# Editing a nanobody against a Cellulomonas STAS domain protein

The target is a STAS domain-containing protein from Cellulomonas: MTSLSAGDGAGLIRADHAAPHRLVMSGEVDLAVVSTLRRELGVDDDPVRLAQALDGVDEVDMTEVTFADSSALGVIGALVLARQRAGVAPLRVVGAGMPVRSVLEISGMAAFLDLR

The starting binder is a nanobody (VHH): QVQLVESGGGLVQAGGSLRLSCAASGRTLSTGVMAWFRQAPGKEREFVAAVFGGGFTNYADSVKGRFTISRDNAKNTVFLQMNSLKPEDTAVYYCAAIDLEPKRRGRQIFVYWGQGTQVTVSS

The two are predicted to dock like this:
């Protein structure tokens, strides 16, 4: 099992079996959801290890996200840092809603993303 | 209500260092983003650095390698260590906090600004 629900309308982070380069987020993505992802990947809180475990991901789909906190945005940040170090194209983020998009812009992370 | 109080600004010669502090009171900000912005006279406010929950940090290109943002969640405080200061770093520096509390009704972003602290770098 690659994800767990934390109640009604709870969040998920998972890789799409048909498109494993794509990480899908949905619902309310908070610390509990991110902790579940780390546990399923066998990694600790180290963002470098998280990015290594998600090697190959070049897109995060947030179309179904209803809420994200800084823990969820930390997953995106870990991928951004890893891609910068590797010198490859910016991570694509699809469907980020206005609250999430505002945080990415205010924090400066948007400059390192391909927001769609 | 979140209140942000910056301190540590002042006059410093080029090549010098300053450490800014931003103490947050009111609400715990461990789930939010803490950031520093700056505004020089006659210019728009510009991003300097941000720190996310979990420790991820980001910097404007103009300050990378010279500035370090950090946070102490137990003290609800964020810091900006500024080394190798240049005259173009002269500005009022503002602390900002973004409140993204989980499961809040409305799910709006609240940005709280401090009143700012002046940094002046002389040549």

The site combines a target loop around F67 with helical stretches carrying S70, L73, V103, S107 and M109. Much of it is nonpolar, with acidic E28, D30 and D69 alongside. Initially, the binder's CDR1 loop meets target S70, CDR2 covers target L73, S107 and M109, and CDR3 reaches from target V103 to F67 and E28.

Residues are numbered sequentially along each chain, without an antibody scheme. All structures and binding effects here are computed, not measured. Each mutant is built on and compared with the reference, the best design so far.

## F56R and L100F

Binder F56 rests against target G77 and M109, and binder L100 against target V103. With arginine and phenylalanine in their places, predicted affinity is lower. The mutant cannot be placed reliably on the target. A charge on a nonpolar patch or extra bulk at position 100 could be responsible.

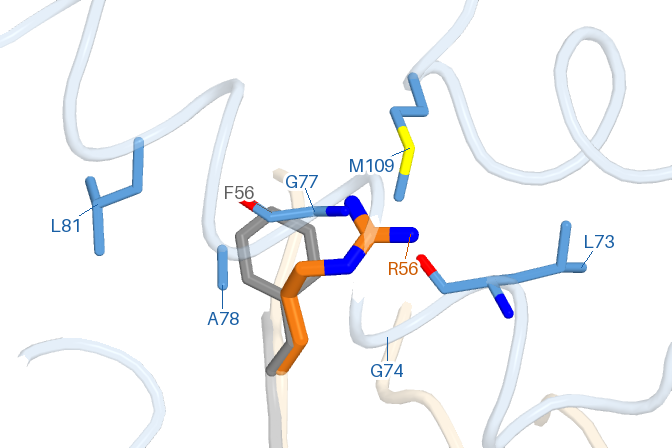
F56R overlaid on the reference pose near target G77 and M109, with the old side chain gray, the new one orange and target residues blue. Throughout, dashed lines are the polar contacts of just the one model drawn; the text follows the consensus of the predictions, so the two can differ.

## P102V

Binder P102, in CDR3, lies against target F67. Valine here is predicted to weaken binding. No dependable pose emerges, but proline's ring may help hold the loop in shape.

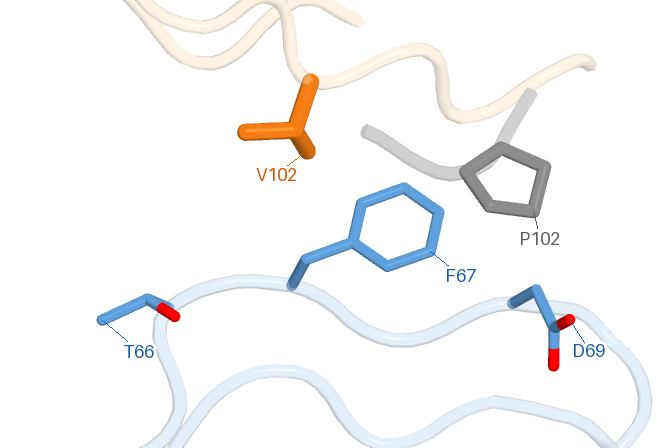
P102V overlaid on the reference pose beside target T66, F67 and D69.

## N58T and L100I

Binder N58 hydrogen-bonds to the backbone of target S107 and G108, while binder L100 touches target V103. The pair is favored by the calculation and becomes the reference.

T58 keeps the bond to target S107, and I100 spreads over target F67, P99, V100 and V103, although binder T31 loses its bonds to target S70. Broader nonpolar contact may help, but neither edit can be credited alone.

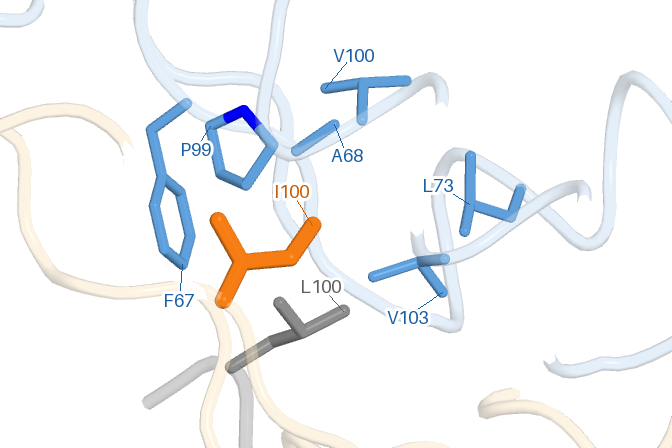
L100I among target F67, P99, V100 and V103.

## G54H

Binder G54, in CDR2, has no consistent target contact. Predicted affinity falls with histidine there. The mutant's placement is uncertain; the loop may need glycine's flexibility or small size.

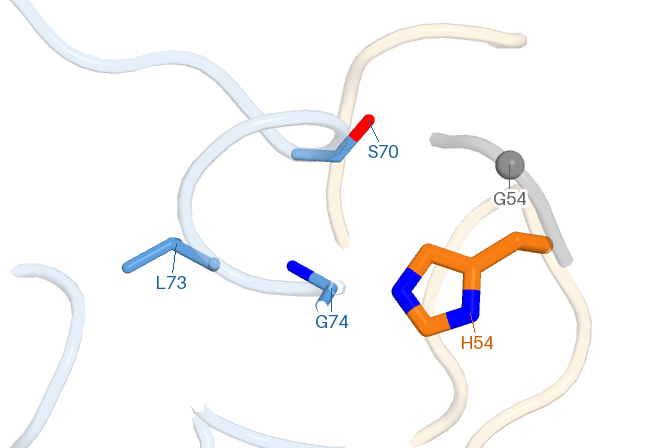
G54H near target S70, L73 and G74.

## T31N

Binder T31, in CDR1, now only grazes target S70. Asparagine leaves predicted affinity about the same, and the reference keeps threonine. N31 makes a backbone hydrogen bond with target S70, while binder K103 loses its salt bridge to target E28, so gain and loss may cancel.

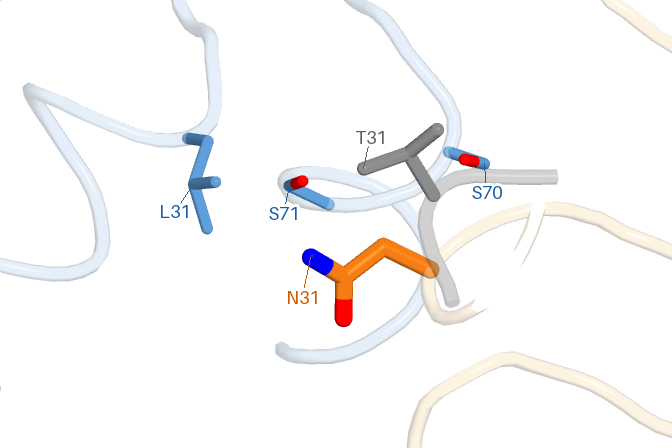
T31N near target S70 and S71, with the old binder overlaid on the new pose.

## K103W and Q108G

In CDR3, binder K103 forms a salt bridge with target E28, and binder Q108 brushes target P99. Predicted affinity rises sharply, and both edits carry forward.

W103 lies across target T66, F67, A68, P99 and V100, while G108 makes no lasting contact. Binder R104 takes over the bridge to target E28, and binder T31 regains a backbone bond with target S70. The broad indole ring plausibly buries nonpolar surface that lysine could not, though glycine may also help by reshaping the loop.

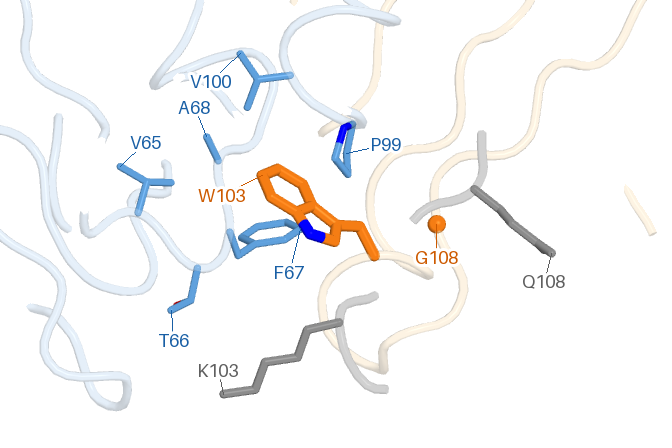
K103W and Q108G with target T66, F67, P99 and V100, the old binder overlaid on the new pose.

## I100L

Binder I100 now touches target F67, D69 and V103. Restoring leucine is predicted to strengthen binding, giving a new reference. L100 meets target D69, S70 and V103, and binder W103 extends to target V65. Leucine branches farther from the backbone and may fit better beside the tryptophan.

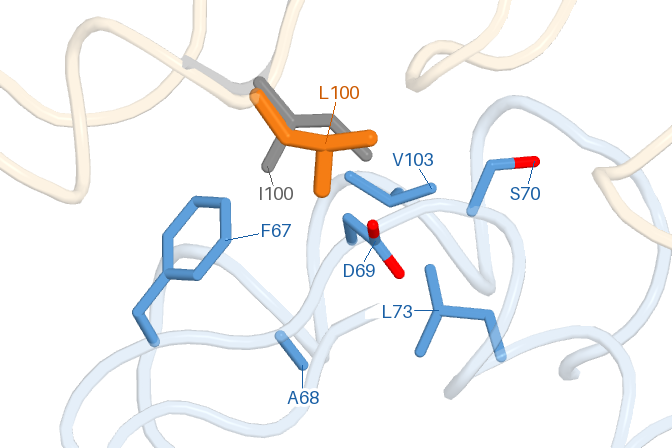
I100L among target F67, D69, S70 and V103.

## E101G

Binder E101 makes only glancing contact with target F67. With glycine, predicted affinity is much lower. G101 skims the same residue, and binder L100 loses target S70, but these small shifts do not explain so large a drop. Glycine might leave CDR3 too flexible.

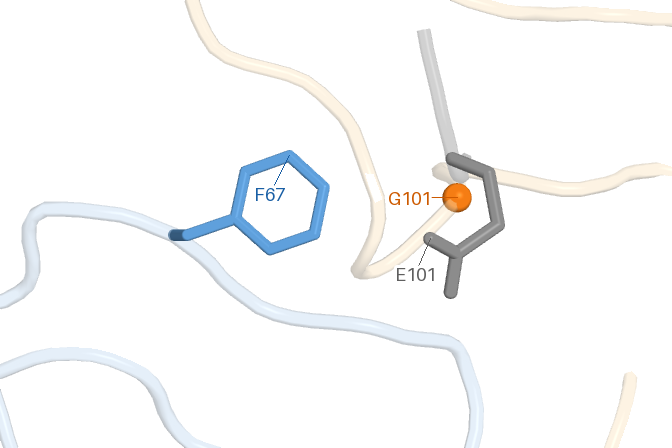
E101G beside target F67.

## A50P

Binder A50, in CDR2, sits against target S107. The proline mutant is inferior by the score. That contact survives, though binder L100 loses target S70. Proline lacks a backbone NH and may disturb the strand supporting CDR2.

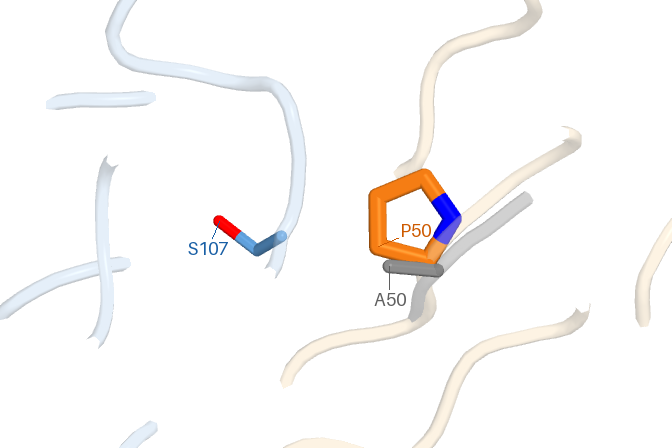
A50P beside target S107.

## F56A and L100D

Binder F56 covers target G77, A78 and M109, and binder L100 meets target D69, S70 and V103. This pair is strongly disfavored by the calculation, and no trustworthy pose results. Both edits are suspect: alanine removes an aromatic ring, and aspartate would bring negative charge near target D69.

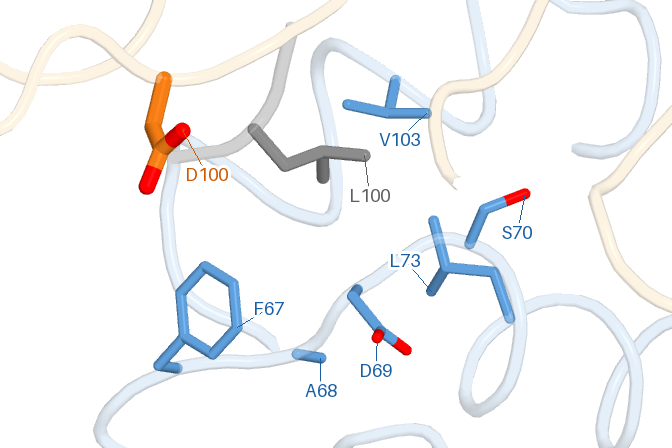
L100D overlaid on the reference pose near target D69, S70 and V103.

## G32S

Binder G32, in CDR1, makes a backbone hydrogen bond with target S70. Predicted affinity is higher with serine, and this mutant becomes the reference.

The bond persists. Binder F56 gains target V80 and binder T58 gains target G108, while binder L100 loses target S70 and binder E101 approaches the like charge of target D69. Serine adds no contact of its own, so it may act by steadying CDR1.

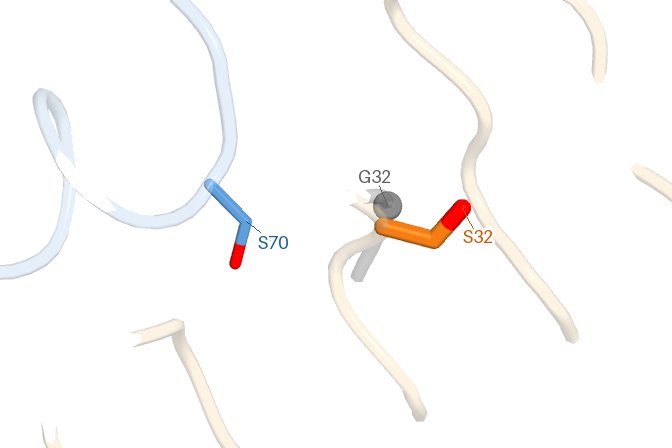
G32S beside target S70.

## V33F and I109V

Binder V33 touches target S70, and binder I109 lies on target P99 and V103. Predicted affinity falls steeply. F33 reaches target V103 and S107, V109 retains only target V103, and binder I98 loses its contact there. The ring may crowd its neighbors, the shorter valine may leave a gap, or both.

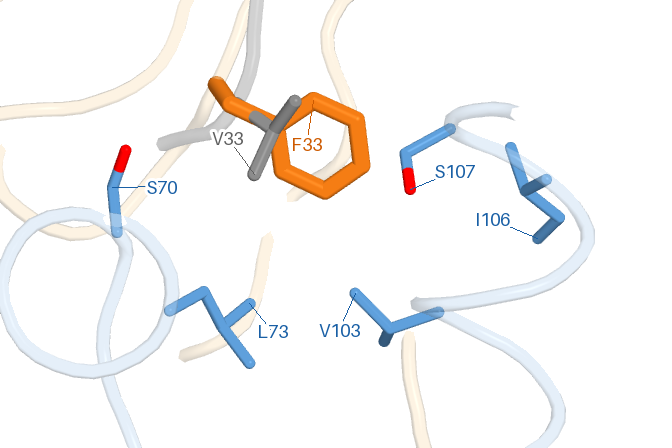
V33F among target S70, V103 and S107.

## G55D

Binder G55, in CDR2, lightly brushes target P47. Aspartate is disfavored by the calculation and finds no stable partner on the target. The contacts offer little explanation, although glycine may suit the shape of this turn.

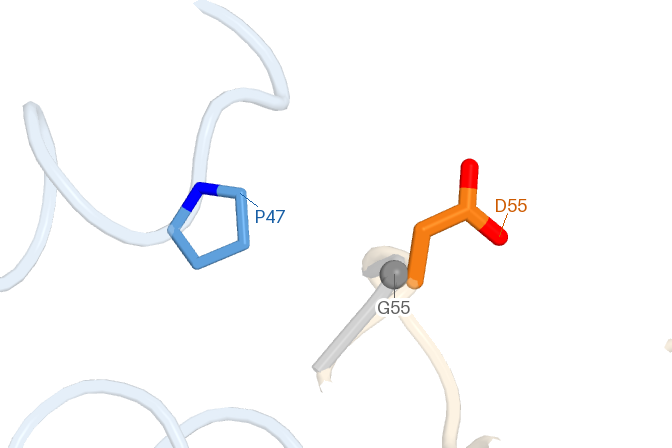
G55D near target P47.

## L100I

Binder L100 contacts target D69 and V103 in the current reference. Isoleucine is predicted to weaken binding.

I100 touches target F67, A68, P99, V100 and V103, but binder W103 loses its contact with target A68 and its hydrogen bond to the target T66 backbone. Isoleucine seems to compete with tryptophan for the same surface, a conflict that could not arise while binder position 103 was lysine.

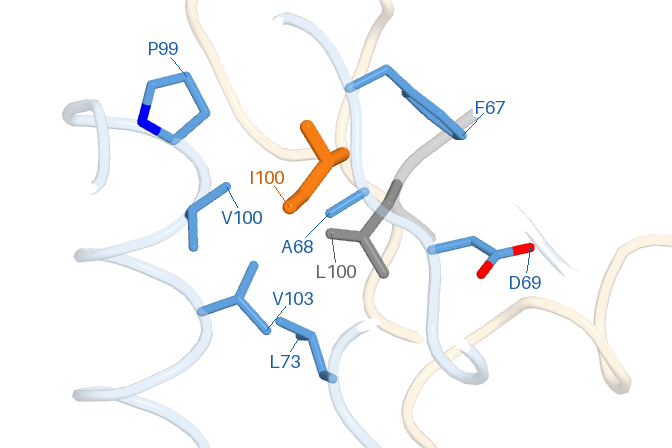
L100I among target F67, A68, P99, V100 and V103.

## G53S and L100I

Binder G53 hydrogen-bonds through its backbone to target S70, and binder L100 touches target D69 and V103. The mutant is far inferior by the score.

S53 rests against target S70 without those bonds. I100 again spreads toward target F67 and P99, and binder W103 again loses its bond to target T66. Since L100I alone costs less, G53S probably adds harm by disrupting the backbone pairing.

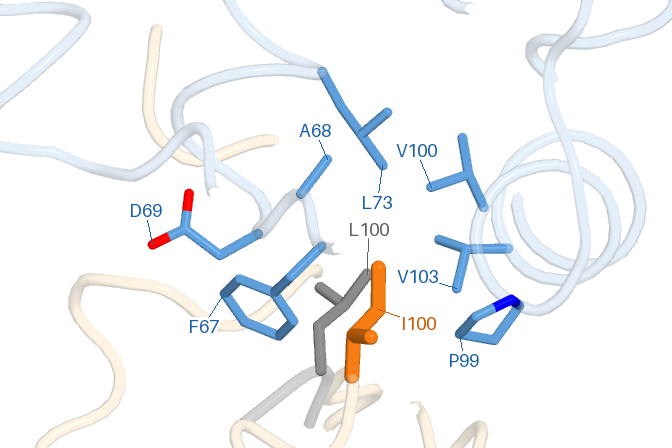
L100I with target F67, P99, V100 and V103.

## T31N and E101D

Binder T31 leans on target D69 and bonds backbone to backbone with target S70; binder E101 sits near the negative charge of target D69. Together the edits are predicted to weaken binding greatly.

N31 keeps the backbone bond but loses target D69, and D101 has no regular contact. T31N was neutral earlier and E101G costly, which casts suspicion on E101D. However, T31 is more engaged in this reference, so either edit could matter.

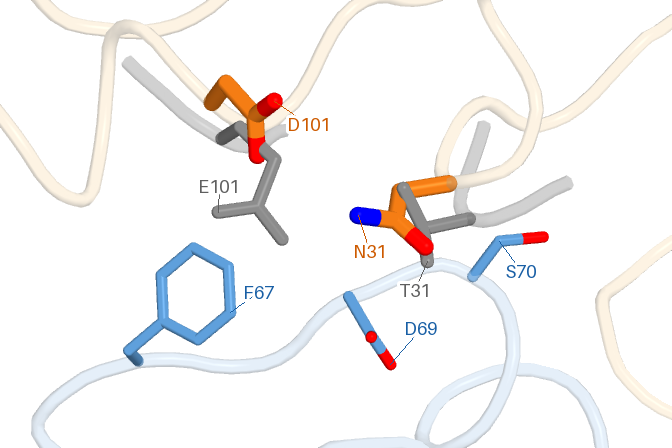
T31N and E101D near target F67, D69 and S70.

## T31V and T58Q

Binder T31 engages target D69 and S70, while binder T58 bonds to the target S107 backbone and touches target G108 and M109. Predicted affinity is far lower, and the pose is too uncertain to interpret. Valine lacks threonine's hydroxyl, and glutamine may be too long for the close fit at position 58.

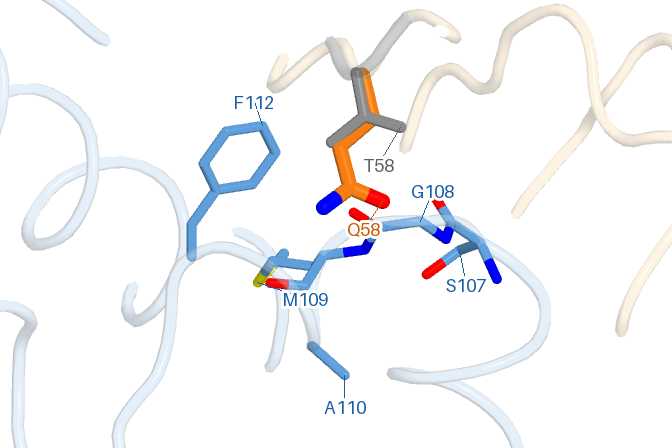
T58Q overlaid on the reference pose near target S107, G108 and M109.

## The resulting design: G32S, N58T, K103W and Q108G

The best design overall is the reference established by G32S: QVQLVESGGGLVQAGGSLRLSCAASGRTLSTSVMAWFRQAPGKEREFVAAVFGGGFTTYADSVKGRFTISRDNAKNTVFLQMNSLKPEDTAVYYCAAIDLEPWRRGRGIFVYWGQGTQVTVSS

Its predicted affinity is far higher than the starting nanobody's, and its interface is modelled with confidence. Binder position 100 ends as it began, with leucine.

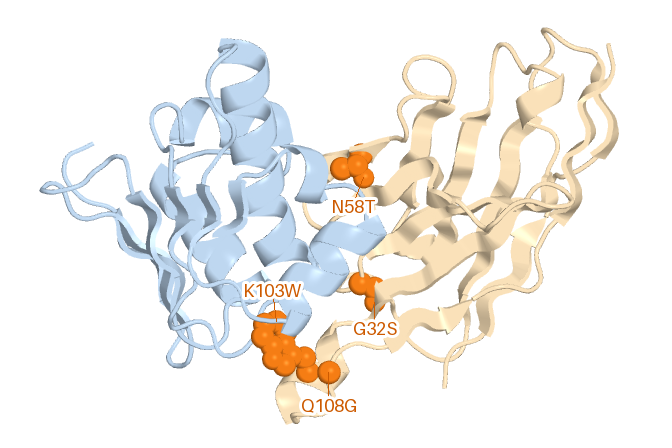
The whole complex, with the target pale blue, the binder pale orange and the side chains that differ from the start as orange spheres.

## What this target wants from a binder

The predictions favor nonpolar coverage anchored by backbone hydrogen bonds. In CDR3, that means tryptophan at binder position 103 over target F67, P99 and V100, tested only together with glycine at 108. Beside it, leucine is preferred to isoleucine at binder position 100. Binder I98 and I109 cover the helix around target V103, and binder R104 supplies a positive charge for target E28 and D30.

In CDR2, the aromatic F52 and F56 cover the patch around target L73, G77 and M109, while the compact, polar T58 bonds to the target S107 backbone. Target S70 is held by backbone bonds from binder T31, S32 and G53, with serine favored over glycine at 32.

The calculations favor keeping the binder's glycines at 53 to 55, along with E101 and P102, even where direct contact is sparse. They disfavor proline at binder position 50 and, on the evidence of paired edits only, losing the ring at 56, a charge or ring at 100, bulk at 33 and a longer side chain at 58. A side chain that touches more of the target can still lower predicted affinity, so each edit is best judged by what happens to its neighbors as well.